The binder covered a broad stretch of β-sheet on a DUF3575 domain-containing protein, together with nearby loops and a short helical segment. This surface offered strand edges for backbone pairing, aromatic side chains for packing and several aspartates for polar contacts.

Target sequence: MSKKYFLLIASLLLFTGVQAQEEAVVTVAKSQFKINVLLPGFVYEHAFSDKNTLYSELTSGFGYRSSDFNNESTFYFMPFIQEQFRHYYNLEKRAAKGKKTAFNSGNFMAVTAIYNFQSISTNKNFGEYVPSLTIAPVWGLQRTYRRKFNLNLNFGAGVNFDRYNTDLSIVANFSLGWVIGK

Starting minibinder, 94 residues: PSEEEIKEYKEILEYLEEVFEELKQGKPTKERLEEIRDEQVEIIEEYGIVLLEGVHFIFLGGNLVANPSKILQFILIDIADNLIYVFKKKLEEA

Folding the sequences together gives this model.
């Protein structure tokens, strides 16, 4: 086996070993800050116990609608703030399997509150989203990769409240970004 | 097209324009949206109108909150807009 392949294999084993060592420490980070990409925004996650955090996100969604009948379209910018009370339930299991747990890399259950601000559209003839609050139980996962690249994904169902209606709603959230500092 | 039909088209058009503005402001309750749906369906069936319109929406990420009232509201906005066009054409051709 050439020196190059041995060093590559050794590096992969050391990388796995380093991740396993970090994953043996089975608590969430006390604080971490993330900047989102694709849809710019900010995330702050604060621990209040070994496996429970408050996850705070301020960002915007983006939408597009069109009508074939009149050949018109609109873009929506849909700012929101989200607060999640998270419980990470598999950090120790992930550590035992040699998987990364650093930077809150684990699966969680949470209750989320999402406040959507009034949408901003490029064409008022399509209507606007009105401000609303959604409260939902969600399940999700967070993963952090090399160079602190961070992925967040969660899904759930809950209740949406706006000025005029209360509705059962499906929620989904996806964010990519980088953990900043530590 | 009789005088009574022309009067009827104008009354329907006035109704549709009022409903269109109501829907665009995001104010209707779920119950009101269902009323508007049923009224629009009656107009479509009574006049044999064929609408070739789809809801086209692309979600590009962030946070998706989906519920029936918001979907219905935007469908009814699109239908109202199309019906207004149809009845304006009927009056133009009268």
């Amino acid at each position: 086996m050439s020196k190059k392949y041995f060093l590559l294999i050794a590096s992969l084993l050391l990388f796995t070993g380093v991740q396993a060592q970090e994953e043996a420490v089975v608590t969430v980070a006390k604080s971490q800050f993330k900047i989102n990409v694709l849809l710019p925004g900010f995330v702050y996650e604060h621990a209040f116990s070994d496996k429970n955090t408050l996850y705070s996100e301020l960002t915007s969604g983006f939408g597009y609608r069109s009508s074939d009948f009149n050949n018109e379209s609109t873009f929506y910018f849909m700012p929101f703030i989200q607060e999640q009370f998270r419980h990470y339930y598999n950090l120790e299991k992930r550590a035992a399997k040699g998987k990364k747990t650093a930077f809150n890399s684990g699966n969680f259950m949470a209750v989320t509150a999402i406040y959507n601000f009034q949408s901003i559209s490029t064409n008022k003839n399509f209507g606007e989203y009105v401000p609303s609050l959604t409260i939902a139980p969600v399940w999700g996962l967070q993963r952090t990769y090399r160079r602190k690249f961070n992925l967040n994904l969660n899904f759930g169902a809950g209740v949406n409240f706006d000025r005029y209606n209360t509705d059962l709603s499906i929620v989904a959230n996806f964010s990519l970004g980088w953990v900043i500092g530590k | 097209p009789s005088e009574e039909e022309i009067k009827e088209y104008k009354e329907i058009l006035e109704y549709l324009e009022e409903v269109f503005e109501e829907l665009k402001q995001g104010k209707p309750t779920k119950e009101r949206l269902e009323e508007i749906r049923d009224e629009q369906v009656e107009i479509i069936e009574e006049y044999g109108i064929v609408l070739l319109e789809g809801v086209h929406f692309i979600f590009l990420g962030g946070n998706l909150v989906a519920n029936p009232s918001k979907i219905l509201q935007f469908i009814l906005i699109d239908i109202a807009d199309n019906l207004i066009y149809v009845f304006k054409k009927k009056l133009e051709e009268a």

The binder's first strand paired with target F62, Y64 and S66, its second paired with target I170 and A172, and its helices added contacts around them. All structures described here, and every gain, loss or lack of change in stability, were computed rather than measured. Each design was made from and compared with the reference, the best design so far, initially the starting sequence.

The first design combined N63D, in the second strand, with N67H, in the following loop, and was predicted to destabilize the complex. Binder N63 had rested against target F80, I114 and N173, while N67 hydrogen-bonded to target S169. Placing a carboxylate beside hydrophobic groups may have been costly, but no reliable pose emerged and the two effects could not be separated.

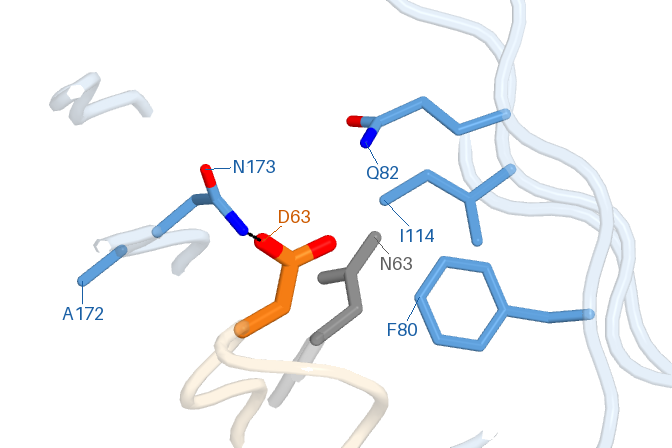
N63D near target F80, I114 and N173, with the old side chain gray, the new one orange and target residues blue. Only one of the repeated predictions is pictured each time, with dashes for its possible hydrogen bonds; the description keeps to bonds found in a majority of the models.

Q25W, in the first helix, was also predicted to destabilize the complex. The glutamine had only grazed target V130, and the variant could not be placed with confidence, so the contacts left the result unexplained.

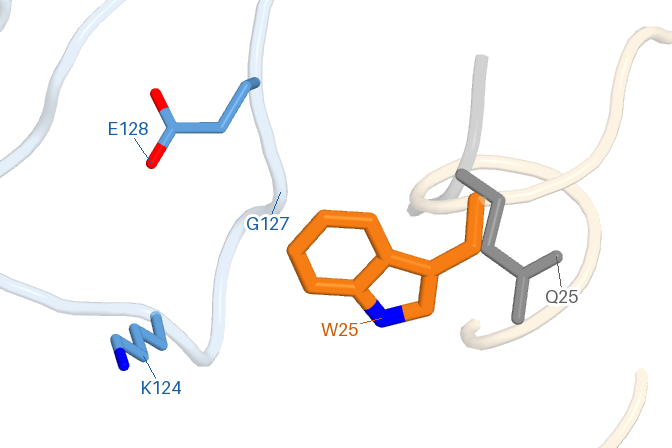
Q25W with target K124, G127 and E128.

Made alone, the loop swap N67D was predicted to be destabilizing. The asparagine had lain against target D167 while bonding to S169. The new arrangement was uncertain, but repulsion between neighboring aspartates was a plausible cause.

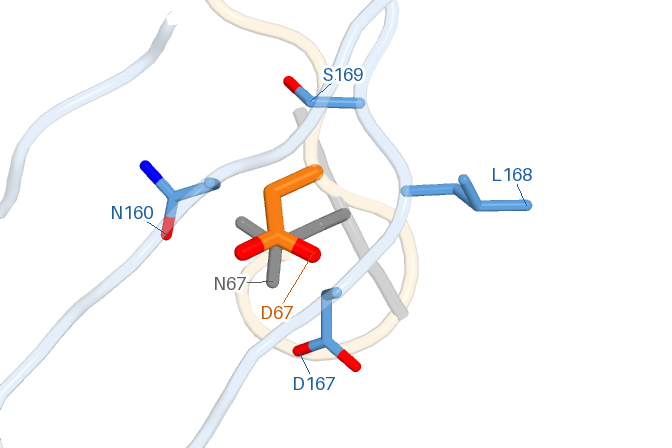
N67D beside target N160, D167 and S169.

L64W, in the second strand, left predicted stability about the same. Like leucine, tryptophan paired with target A172 through its backbone, and the larger side chain added no packing. Elsewhere, binder K24 gained a backbone bond with target E128, while binder I58 stopped packing against target Y64.

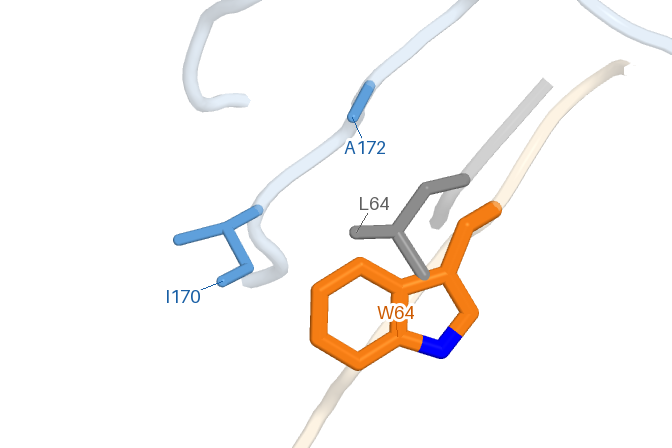
L64W with target I170 and A172.

A smaller aromatic swap at that position, L64F, was predicted to be neutral too. Backbone pairing with target A172 persisted, the ring found no new partner, and binder N67 lost its hydrogen bond to target S169.

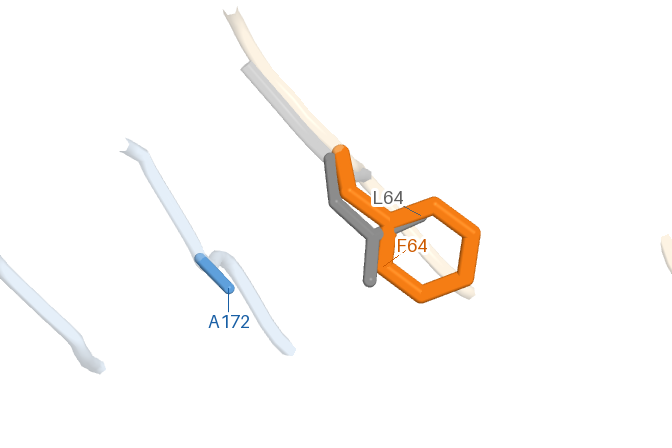
L64F next to target A172.

In the third helix, S69E was predicted to destabilize the complex. Serine had hydrogen-bonded to target D167, and glutamate would replace that donor with a like charge. This remained an inference, since the variant had no dependable pose.

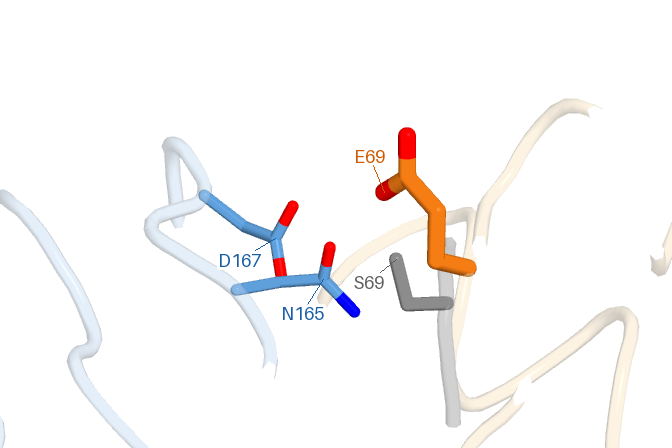
S69E with target N165 and D167.

With S69N, predicted stability was essentially unchanged. Asparagine, a neutral donor like serine, kept the bond to target D167 and also packed against it. New first-helix contacts with target N125 and F126 may have offset losses at F62, N165 and S169.

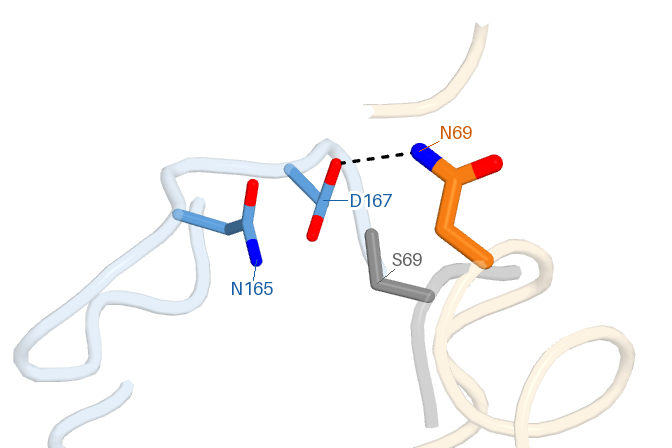
S69N with target N165 and D167.

Pairing K24M in the first helix with H56F in the first strand was predicted to destabilize the complex. The lysine had leaned on target N125, and the histidine had paired with target S66 and hydrogen-bonded to D68. Both replacements removed polar groups, but without a trustworthy pose or separate designs on this reference, neither could be singled out.

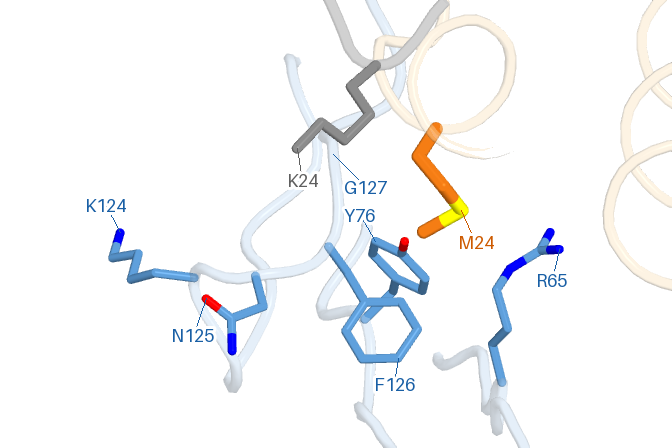
K24M near target N125, F126 and G127.

P28I, in the loop after the first helix, was predicted to stabilize the complex greatly. The residue's own contact, a backbone hydrogen bond to target N165, stayed the same. Elsewhere, binder K24 and G54 gained backbone bonds with target E128 and D68, respectively, and binder L52 met target F69. Removing proline's ring constraint may have let the binder settle more favorably. This design became the reference.

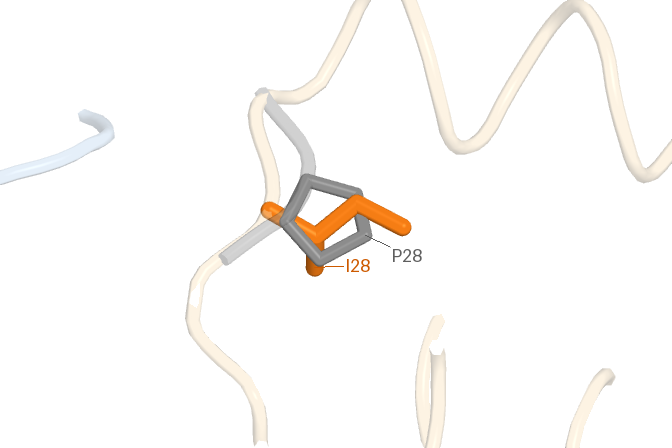
P28I, with no target residue near enough to be drawn.

A large destabilization was predicted for K30E, in the second helix, combined with F59H, in the first strand. The lysine's salt bridge to target D167 gave way to a close approach of like charges, although the backbone bond to target N165 survived. Either ring at binder position 59 only brushed target F62 and M78, and packing at target S67 and F69 diminished. Charge reversal was the likelier cause, though it was not tested alone.

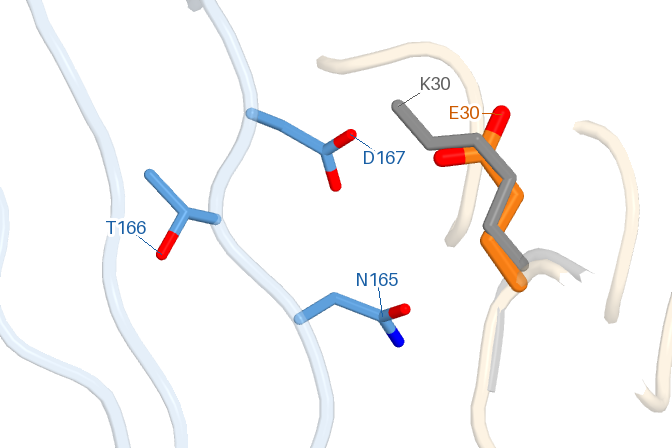
K30E beside target N165, T166 and D167.

Two loop swaps, I28L and L52E, together made little difference to predicted stability. Leucine preserved the backbone bond to target N165, and glutamate still lay against target F69, presumably through its methylene groups. Binder position 28 therefore did not appear to require isoleucine specifically. Neither swap was retained.

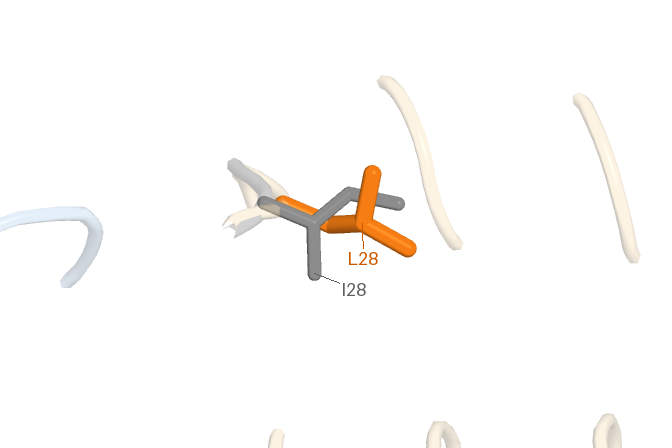
I28L, with no target residue within drawing range.

I77L, in the third helix, was likewise predicted to be neutral and was not kept. Both isomers packed against target F126, suggesting that this ring accepted either aliphatic shape.

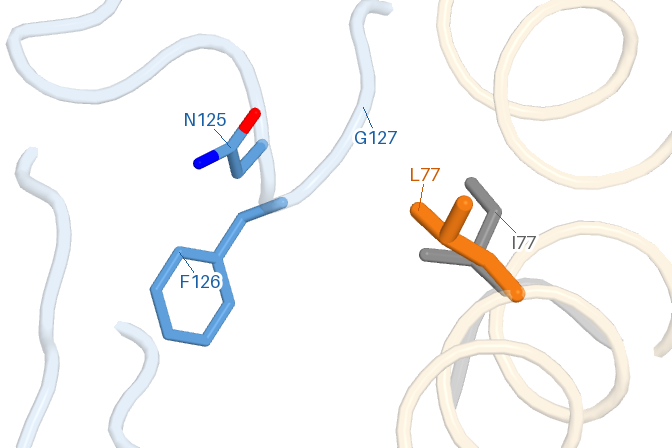
I77L with target N125, F126 and G127.

The first-strand swaps F59P and G61H were jointly predicted to stabilize the complex. Binder position 59 made only glancing contact before and after. Where glycine had skimmed the surface, histidine packed against target L38, hydrogen-bonded to the backbone of target S60 and paired with the backbone of F62. This extension of the strand pairing plausibly outweighed packing lost at target Y64 and F80, although proline may also have helped by shaping the backbone. Both swaps entered the reference alongside P28I.

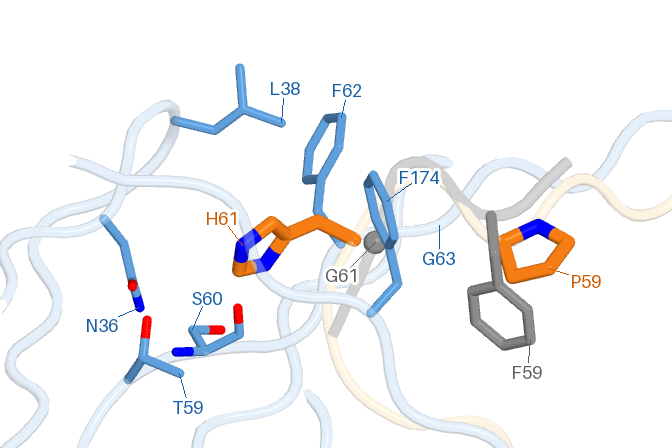
G61H and F59P with target L38, T59, S60, F62 and G63.

L64W, now made on this reference, was predicted to stabilize the complex. Beyond the backbone pairing with target A172 that leucine had supplied, tryptophan packed against target G61, F62, G63, Y76, M78 and Y129. Glycines leave room on a sheet, which can suit a broad, flat ring. Because the same swap had been neutral earlier, access to this patch probably depended on one or more of the intervening swaps. L64W was carried forward.

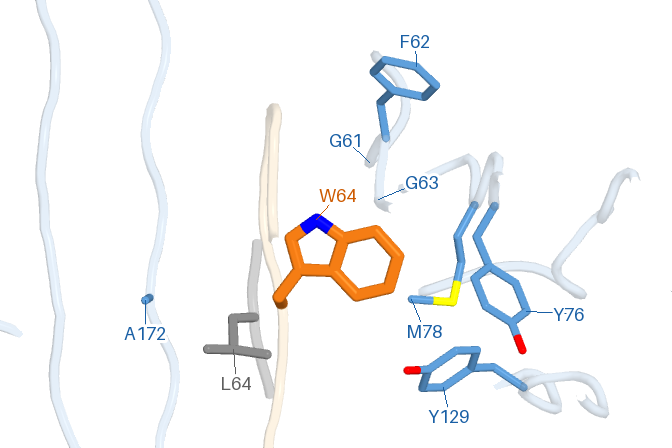
L64W among target G61, F62, G63, Y76, M78 and Y129.

Combining K30H in the second helix with H56R in the first strand produced no appreciable change in predicted stability. The salt bridge to target D167 disappeared, while arginine formed one with target D68 in place of histidine's hydrogen bond. Both positions kept their backbone bonds, and the side-chain effects may have cancelled. The reference stood.

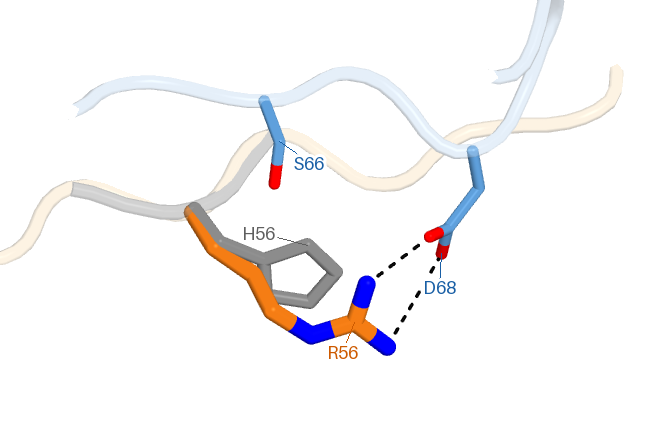
H56R with target S66 and D68.

On its own, K24M in the first helix was predicted to destabilize the complex severely. Methionine kept the backbone bond with target E128 and packed against N125, F126 and G127, but lost lysine's hydrogen bond to N125. Binder W64 also lost contact with target G61, F62 and G63. Despite packing gained elsewhere, the missing polar anchor may have altered how the binder sat on the sheet.

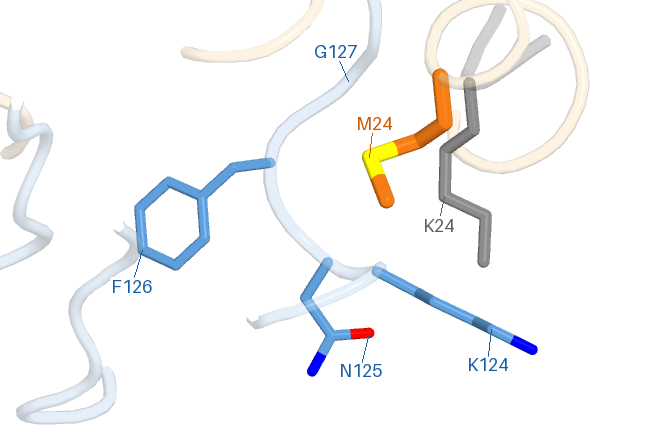
K24M with target K124, N125, F126 and G127.

The best design carried P28I, F59P, G61H and L64W. Its interface was modelled with confidence, and its complex was predicted to be far more stable than that of the starting binder.

Final sequence: PSEEEIKEYKEILEYLEEVFEELKQGKITKERLEEIRDEQVEIIEEYGIVLLEGVHFIPLHGNWVANPSKILQFILIDIADNLIYVFKKKLEEA

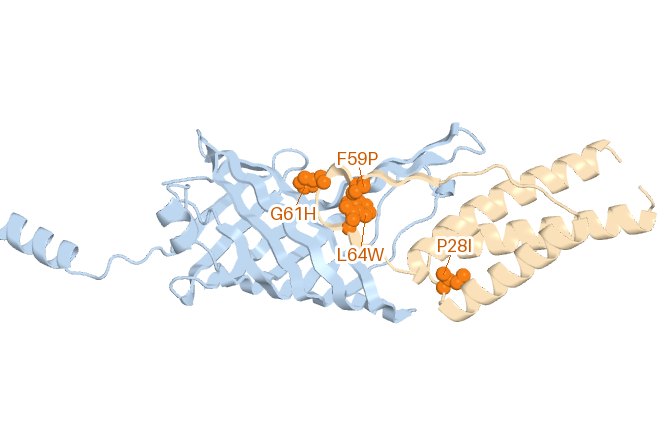
The whole final complex, with the target pale blue, the binder pale orange and side chains differing from the start as orange spheres.

For this target, the predictions favored a binder that paired with both strand edges, along target F62 to D68 and I170 to F174. On that framework they favored isoleucine over proline at binder position 28, with leucine apparently tolerated, and H61 together with P59. With those in place, a broad tryptophan at position 64 suited the glycine-lined patch. The third helix supplied further packing, with an aliphatic residue at position 77 against target F126 and binder Y85 against target F69.

Around this core, the predictions favored lysine at binder position 24, near target N125, and positive or neutral hydrogen-bond donors facing the target's aspartates: K30, H56, N67, and serine or asparagine at position 69. They argued against methionine at position 24, tryptophan at position 25 and, most consistently, acidic side chains close to target D167.